# Mutating a minibinder against a PAS domain-containing protein

The target was a PAS domain-containing protein from Alphaproteobacteria, possibly a single domain of it. Its binding site combined a helix near the N-terminus, neighbouring strands and several loops.

Target sequence: MLSRVQQESTVKKARLLQYWLSLSDDGLPDYRRFNALDIPDLLGDLAVVQVERPGPRFRFRLYGTRVADVRGKDLTGLCVGDPGVFSDDLNRIYLQGYQQVEASGEPVFKIVPYELQRNSVGNYHRLLLPFTDSVRGTGVCDVILLSFESVPLSKT

Starting minibinder, 90 residues: MMTKSELRAALRRHAREIKREMEENPEFAEELRELLELLIQFGGPDLFDEILEVLIEAFEKGIEAFKRGVRVLLAILREVEEAQRRRQQQ

A model of the two together, with the target as the first chain:
Amino acid sequence: MLSRVQQESTVKKARLLQYWLSLSDDGLPDYRRFNALDIPDLLGDLAVVQVERPGPRFRFRLYGTRVADVRGKDLTGLCVGDPGVFSDDLNRIYLQGYQQVEASGEPVFKIVPYELQRNSVGNYHRLLLPFTDSVRGTGVCDVILLSFESVPLSKT
Amino acid sequence: MMTKSELRAALRRHAREIKREMEENPEFAEELRELLELLIQFGGPDLFDEILEVLIEAFEKGIEAFKRGVRVLLAILREVEEAQRRRQQQ
Repeated sequence: MLSRVQQESTVKKARLLQYWLSLSDDGLPDYRRFNALDIPDLLGDLAVVQVERPGPRFRFRLYGTRVADVRGKDLTGLCVGDPGVFSDDLNRIYLQGYQQVEASGEPVFKIVPYELQRNSVGNYHRLLLPFTDSVRGTGVCDVILLSFESVPLSKT
Repeated sequence: MMTKSELRAALRRHAREIKREMEENPEFAEELRELLELLIQFGGPDLFDEILEVLIEAFEKGIEAFKRGVRVLLAILREVEEAQRRRQQQ
């Protein structure tokens, strides 16, 4: 049985997915349609990641306050996978997720066990949502929205 | 937020098309069945109702949005359930 905290986190991810689906027509939604006022209660858990080409490279453009609090720092402007951004193991795992989303054009959900994180009290639940960006106009996946929470496992 | 009565009514309105798609696409049928089983087995009634509302709203965009929603939500619940199972086996 899932704990209340796990269920609440799952509901947040499902509601964010619902929003993402509402913006989609026949493929990836355009990031220009994303409106923070549509989801004000979810914003603190979000980060916005720019896909930069060639590469691709994945740069944090906006980092929500609850994400920064869980991490202990704001990573805005840094690229996933660059030395020192995360531990070597986490850089590899996170980069794989962004690469998977960019290549497939489909949402990705991953749980990173807290045992891989030195100062975490819960598993990291990560939903990655791809967008295209018609203003910059080139790739299939140009922006990735990250929903990130530290979620304790159920005690028994 | 939809009541349970509103959810049932919405499901009845869409049932014929969903059943047709399940008949034409066995992989989708299995994904939907597994999603519902995981929600019943590991979720509470509140989580079940929330996920159903997400799916009903996806259906209003069309059957392909519904199928995509099912696939992603199933992937989420599989990952959550597997993480819980690994913890309990330690």

None of these binders was made or assayed, and all structures and binding effects are computed predictions.

The starting binder laid helix 3 along the target's N-terminal helix, while helix 4 reached across to the strands. Each mutant was compared with the baseline, the best design up to that point. Mutations were always in the binder.

## Ala65→Leu and Arg87→Glu

Ala65→Leu with Arg87→Glu was predicted to make the design bind far better. On helix 4, Ala65 had only grazed target Leu21, whereas leucine packed against target Ser24. Glu87 kept arginine's contact with target Leu153 and added hydrogen bonds to target Asn123 and Ser154. A carboxylate plausibly suits these donors, though either mutation could have driven the gain. Both entered the baseline.

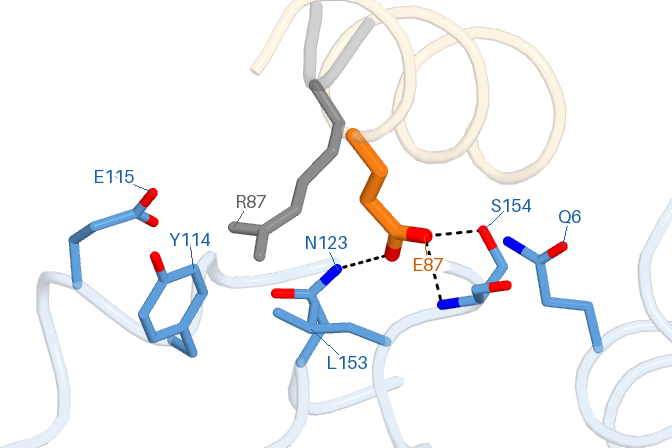
Arg87→Glu, with the old side chain gray, the new one orange and target residues, including Asn123, Leu153 and Ser154, blue. Only one of the repeated predictions is pictured each time, with dashes for its possible hydrogen bonds; a bond that most other predictions lack is treated as absent in the text.

## Glu53→Thr, Val54→His and Ile76→Val

Glu53→Thr, Val54→His and Ile76→Val were expected to weaken binding greatly. On helix 3, Thr53 lost a marginal contact with target Gln18, while His54 added target Arg15 to valine's partners, Ala14 and Gln18. Val76 still met target Phe109. The larger histidine may have nudged the helix, since binder Gly44 lost its backbone hydrogen bond to target Gln7. The baseline stood.

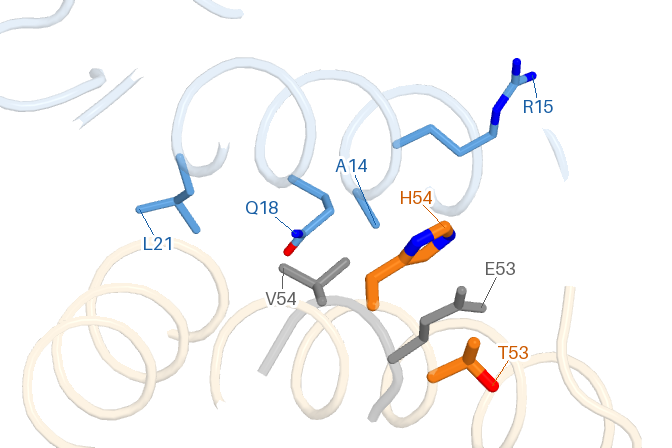
Val54→His and Glu53→Thr beside target Ala14, Arg15 and Gln18.

## Leu47→Val and Glu87→Arg

Leu47→Val with Glu87→Arg rendered the binder less potent in the prediction. Leu47 on helix 3 had covered target Thr10 and Val11, but valine met Gln7 instead. Arg87 kept a bond to the backbone of target Ser154, lost Asn123 and sat near target Lys155, where like charges probably repelled. Neither mutation was kept.

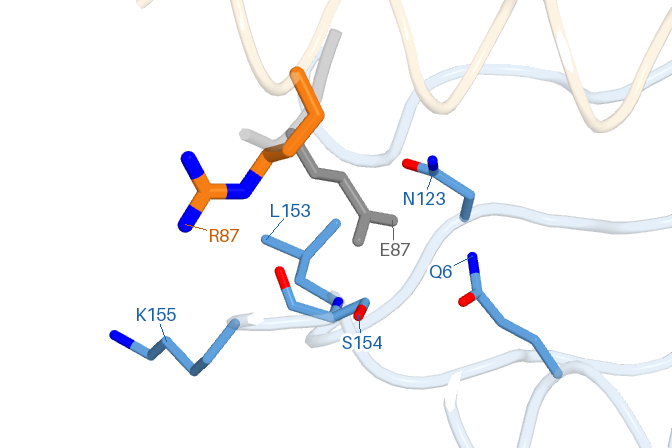
Glu87→Arg with target Asn123, Ser154 and Lys155.

## Glu50→Gln and Gln84→Tyr

With Glu50→Gln and Gln84→Tyr, modelled binding rose. Gln50 still lay against target Val11 and Arg15, and its amide, which can both donate and accept, gained a hydrogen bond to target Gln18. Tyr84 on helix 4 gave up a bond to the backbone of target Met1 but stayed against Leu2, a reasonable partner for a ring. Binder Glu87 also picked up a bond to target Gln6. Both mutations were carried forward.

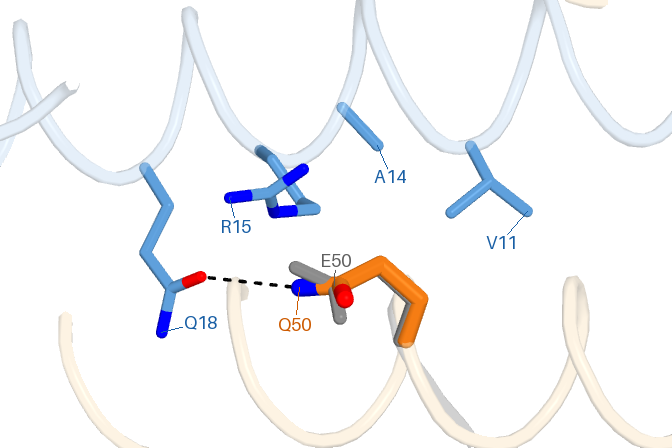
Glu50→Gln among target Val11, Ala14, Arg15 and Gln18.

## Ile76→Val, Glu79→Asp and Glu87→Asp

Introducing Ile76→Val, Glu79→Asp and Glu87→Asp was predicted to weaken binding sharply. Each shortened a helix 4 side chain by one carbon. Ile76 had rested on target Phe109, Glu79 had spanned target Phe109 to Ile111, and Glu87 had bonded to target Gln6, Asn123 and Ser154. Lost reach is a plausible cause, but the mutant could not be placed reliably on the target, so its contacts are unknown. It was set aside.

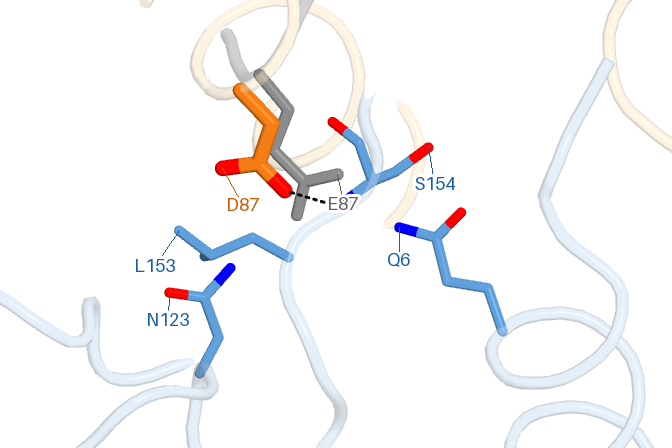
Glu87→Asp with target Gln6, Asn123, Leu153 and Ser154.

## Leu47→Ile, Glu57→Asp and Gln90→Arg

The Leu47→Ile, Glu57→Asp and Gln90→Arg mutant was computed to be less able to bind. Ile47 kept target Thr10 but traded Val11 for Gln7, and binder Gly44 lost its hydrogen bond. Asp57 still bonded to target Gln18 but no longer packed against it, while the previously free C-terminal residue, now arginine, only brushed the target. As with valine, branching near the backbone may fit position 47 poorly. The baseline was unchanged.

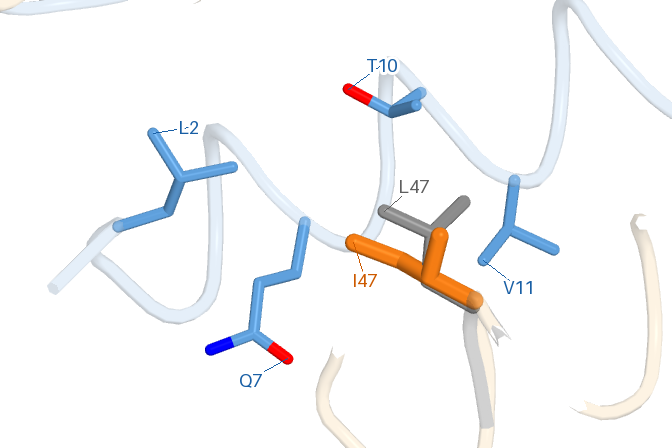
Leu47→Ile beside target Gln7, Thr10 and Val11.

## Leu73→Ala and Leu77→Tyr

Leu73→Ala with Leu77→Tyr made predicted binding far worse. On helix 4, Leu73 had packed against target Leu17, which alanine scarcely reached. Tyr77 turned a glancing contact with target Thr10 into packing and a hydrogen bond to its backbone, yet binder Gly44, Val54 and Val80 all lost contacts. Moving bulk along the helix may have disturbed the wider fit, and the pair was dropped.

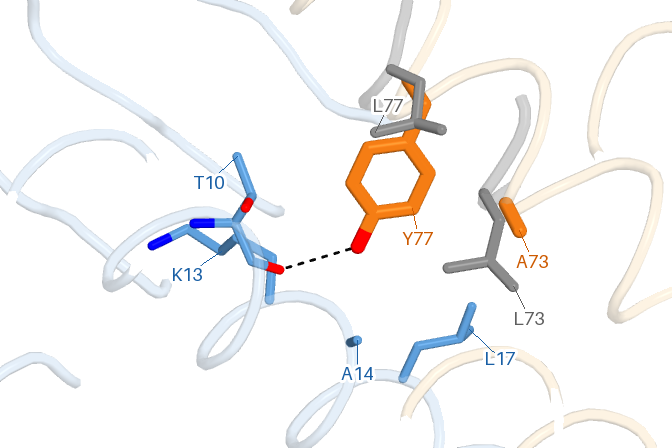
Leu77→Tyr and Leu73→Ala with target Thr10, Lys13, Ala14 and Leu17.

## Phe42→Tyr and Ala75→Met

Phe42→Tyr and Ala75→Met were expected to improve binding. On helix 2, Tyr42 preserved the packing against target Leu2 and formed a hydrogen bond with it, though between backbones and not through the new hydroxyl. Ala75 had made no lasting contact, whereas methionine reached from helix 4 to target Pro107, Val108 and Phe109, probably burying more nonpolar surface. Both joined the baseline.

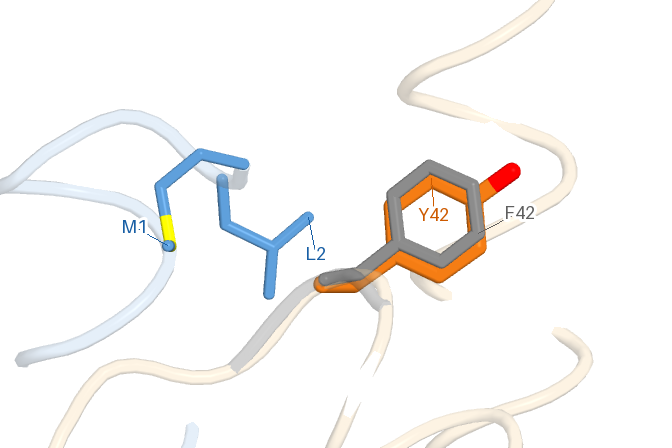
Phe42→Tyr next to target Met1 and Leu2.

## Leu73→Gln and Glu87→Gln

Leu73→Gln with Glu87→Gln left the binder far less potent in the model. Gln73 abandoned target Leu17 and bonded to target Gln18 and the Ala14 backbone, while binder Gln50 lost its hold on target Arg15 and Gln18. Neutral Gln87 kept target Gln6 but let go of Leu153 and Ser154. The new hydrogen bonds apparently could not repay these losses, and neither mutation was retained.

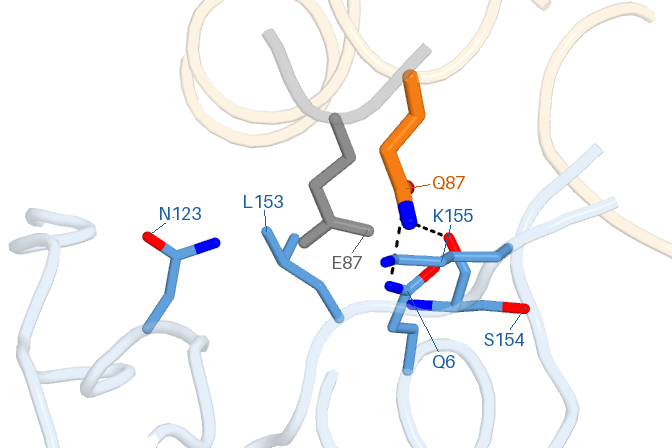
Glu87→Gln with target Gln6, Leu153 and Ser154.

## Leu65→Ile, Leu73→Gln and Glu87→Val

With Leu65→Ile, Leu73→Gln and Glu87→Val, computed binding dropped steeply. Ile65 lost leucine's contacts with target Leu21 and Ser24, and Gln73 again moved from target Leu17 to Ala14. Val87, short and nonpolar, kept none of glutamate's partners. Any of these could have contributed, and the baseline stood.

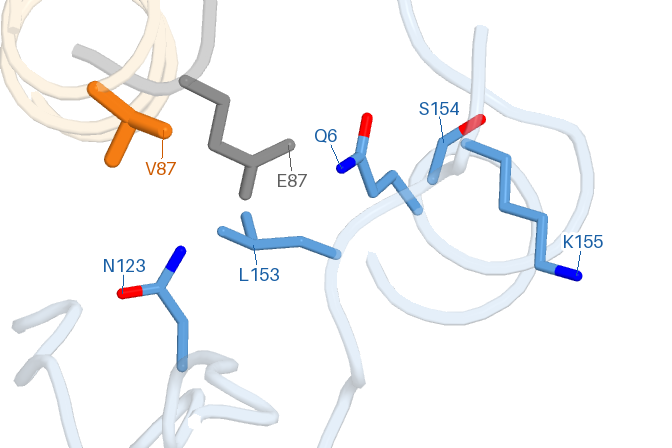
Glu87→Val with target Gln6, Asn123 and Ser154.

## Met75→Tyr and Arg86→Lys

Introducing Met75→Tyr and Arg86→Lys was predicted to weaken binding. Tyr75 gained a bond to the backbone of target Phe109 but lost Pro107, and nearby binder Glu79 lost its packing and salt bridge with target Lys110. Lys86 gave up only a faint contact with target Pro113. Flexible methionine may follow this surface better than a rigid ring. Both mutations were discarded.

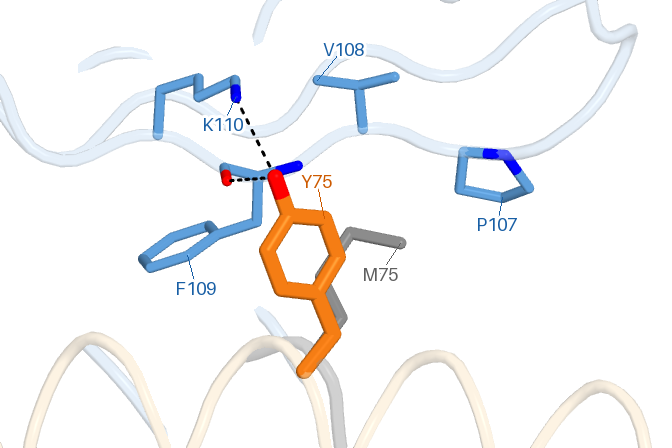
Met75→Tyr beside target Pro107, Val108, Phe109 and Lys110.

## Asp46→Ser and Val72→Phe

The Asp46→Ser and Val72→Phe mutant was modelled as far less able to bind. Ser46 on helix 3 lost a slight contact with target Val11. On helix 4, Phe72 kept valine's target partners, Leu17 and Pro107, and added Trp20, Leu21 and Glu106. However, binder Leu47 lost target Val11, and binder Gln50 lost target Arg15 and Gln18, suggesting that the ring acted as a wedge. The baseline was kept.

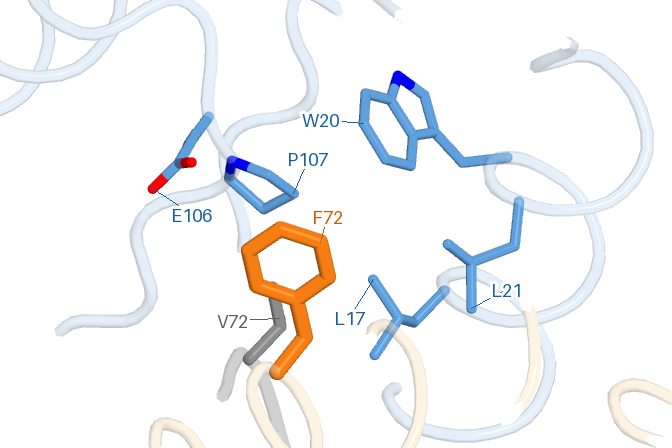
Val72→Phe among target Leu17, Trp20, Leu21, Glu106 and Pro107.

## Gly43→Ala, Phe66→Met and Ala83→Glu

Gly43→Ala, Phe66→Met and Ala83→Glu were predicted to make the design bind better. Loop residue 43 still only skimmed target Met1 and Gln7, and residue 66 stayed off the interface. Ala83 on helix 4 had touched just target Ile111; glutamate kept that contact and hydrogen-bonded to target Gln6, Asn123 and His125. Reaching this polar cluster is the most visible explanation, though no mutant isolated it. All three were carried forward.

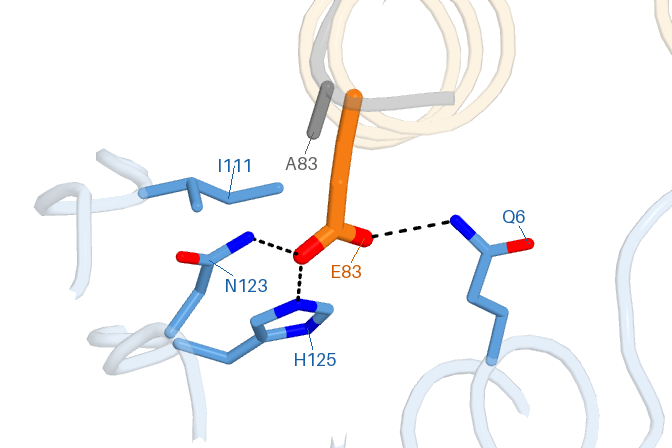
Ala83→Glu with target Gln6, Ile111, Asn123 and His125.

## Gln41→Glu, Asp46→Glu and Glu53→Arg

Gln41→Glu, Asp46→Glu and Glu53→Arg were expected to leave binding about as it was. Before and after, these positions on helices 2 and 3 merely grazed target Met1, Val11 and Gln18, respectively. Their place at the rim probably explains why even a charge reversal was tolerated. The baseline did not change.

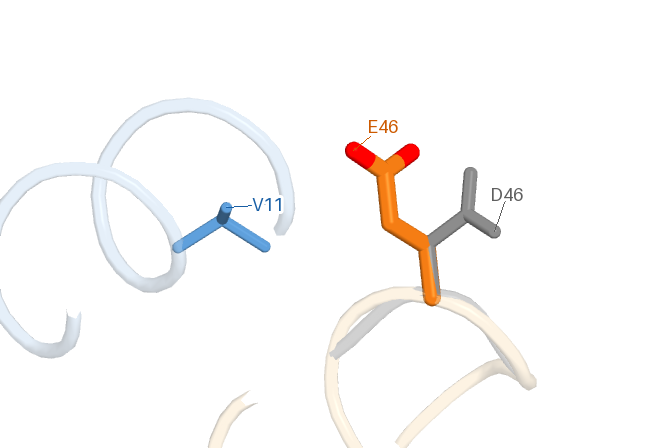
Asp46→Glu near target Val11.

## Leu65→Tyr and Arg71→Lys

Leu65→Tyr with Arg71→Lys left the binder about equally potent in the prediction. Tyr65 kept target Ser24 and added packing and a bond to the backbone of target Asp25, while residue 71 stayed out of steady contact. Binder Arg68 lost its bonds to target Gly27 and Gly105, perhaps cancelling the gain. Neither mutation was adopted.

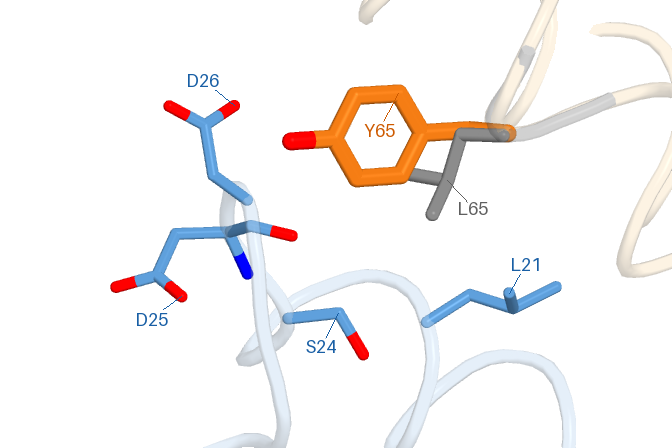
Leu65→Tyr beside target Leu21, Ser24, Asp25 and Asp26.

## The best design and what the target favors

The best design carried Phe42→Tyr, Gly43→Ala, Glu50→Gln, Ala65→Leu, Phe66→Met, Ala75→Met, Ala83→Glu, Gln84→Tyr and Arg87→Glu. It was predicted to bind far better than the start, with a confidently modelled interface.

Final sequence: MMTKSELRAALRRHAREIKREMEENPEFAEELRELLELLIQYAGPDLFDQILEVLIEAFEKGIELMKRGVRVLLMILREVEEEYRREQQQ

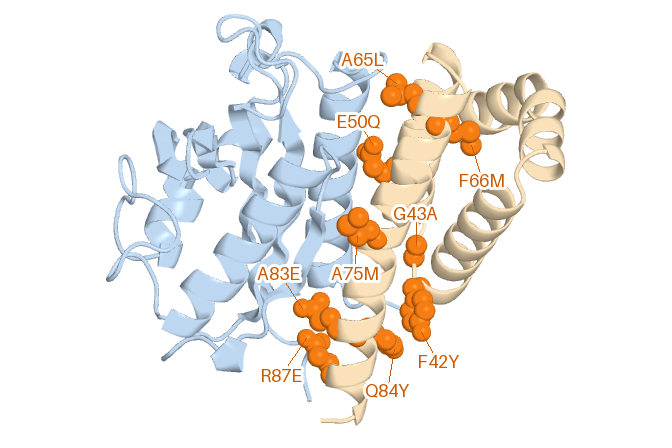
The final complex, with the target pale blue, the binder pale orange and side chains that differ from the start as orange spheres.

The predictions favor a closely fitted nonpolar centre, with binder Val72, Leu73, Met75, Ile76 and Val80 covering target Leu17 and Pro107 to Phe109. Mutants that enlarged 72, shortened 73 or 76, made 73 polar or put a ring at 75 all fared worse, even when they added contacts. Further along helix 4, the predictions favor glutamates: 79 against target Ile111, 83 at target Gln6, Asn123 and His125, and 87 at target Ser154. Shorter, neutral or positive replacements for Glu87 appeared only in losing mutants.

Along the target's helix, the predictions favor binder leucine over valine or isoleucine at 47, glutamine at 50 and compact valine at 54, with tyrosines at 42 and 84 against target Leu2. They argue against disturbing the bonds from binder Gly44 to target Gln7 and from binder Gln50 to target Gln18, whose loss always accompanied weaker predicted binding. Because every mutant combined mutations, these preferences are inferences, firmest where a pattern recurred.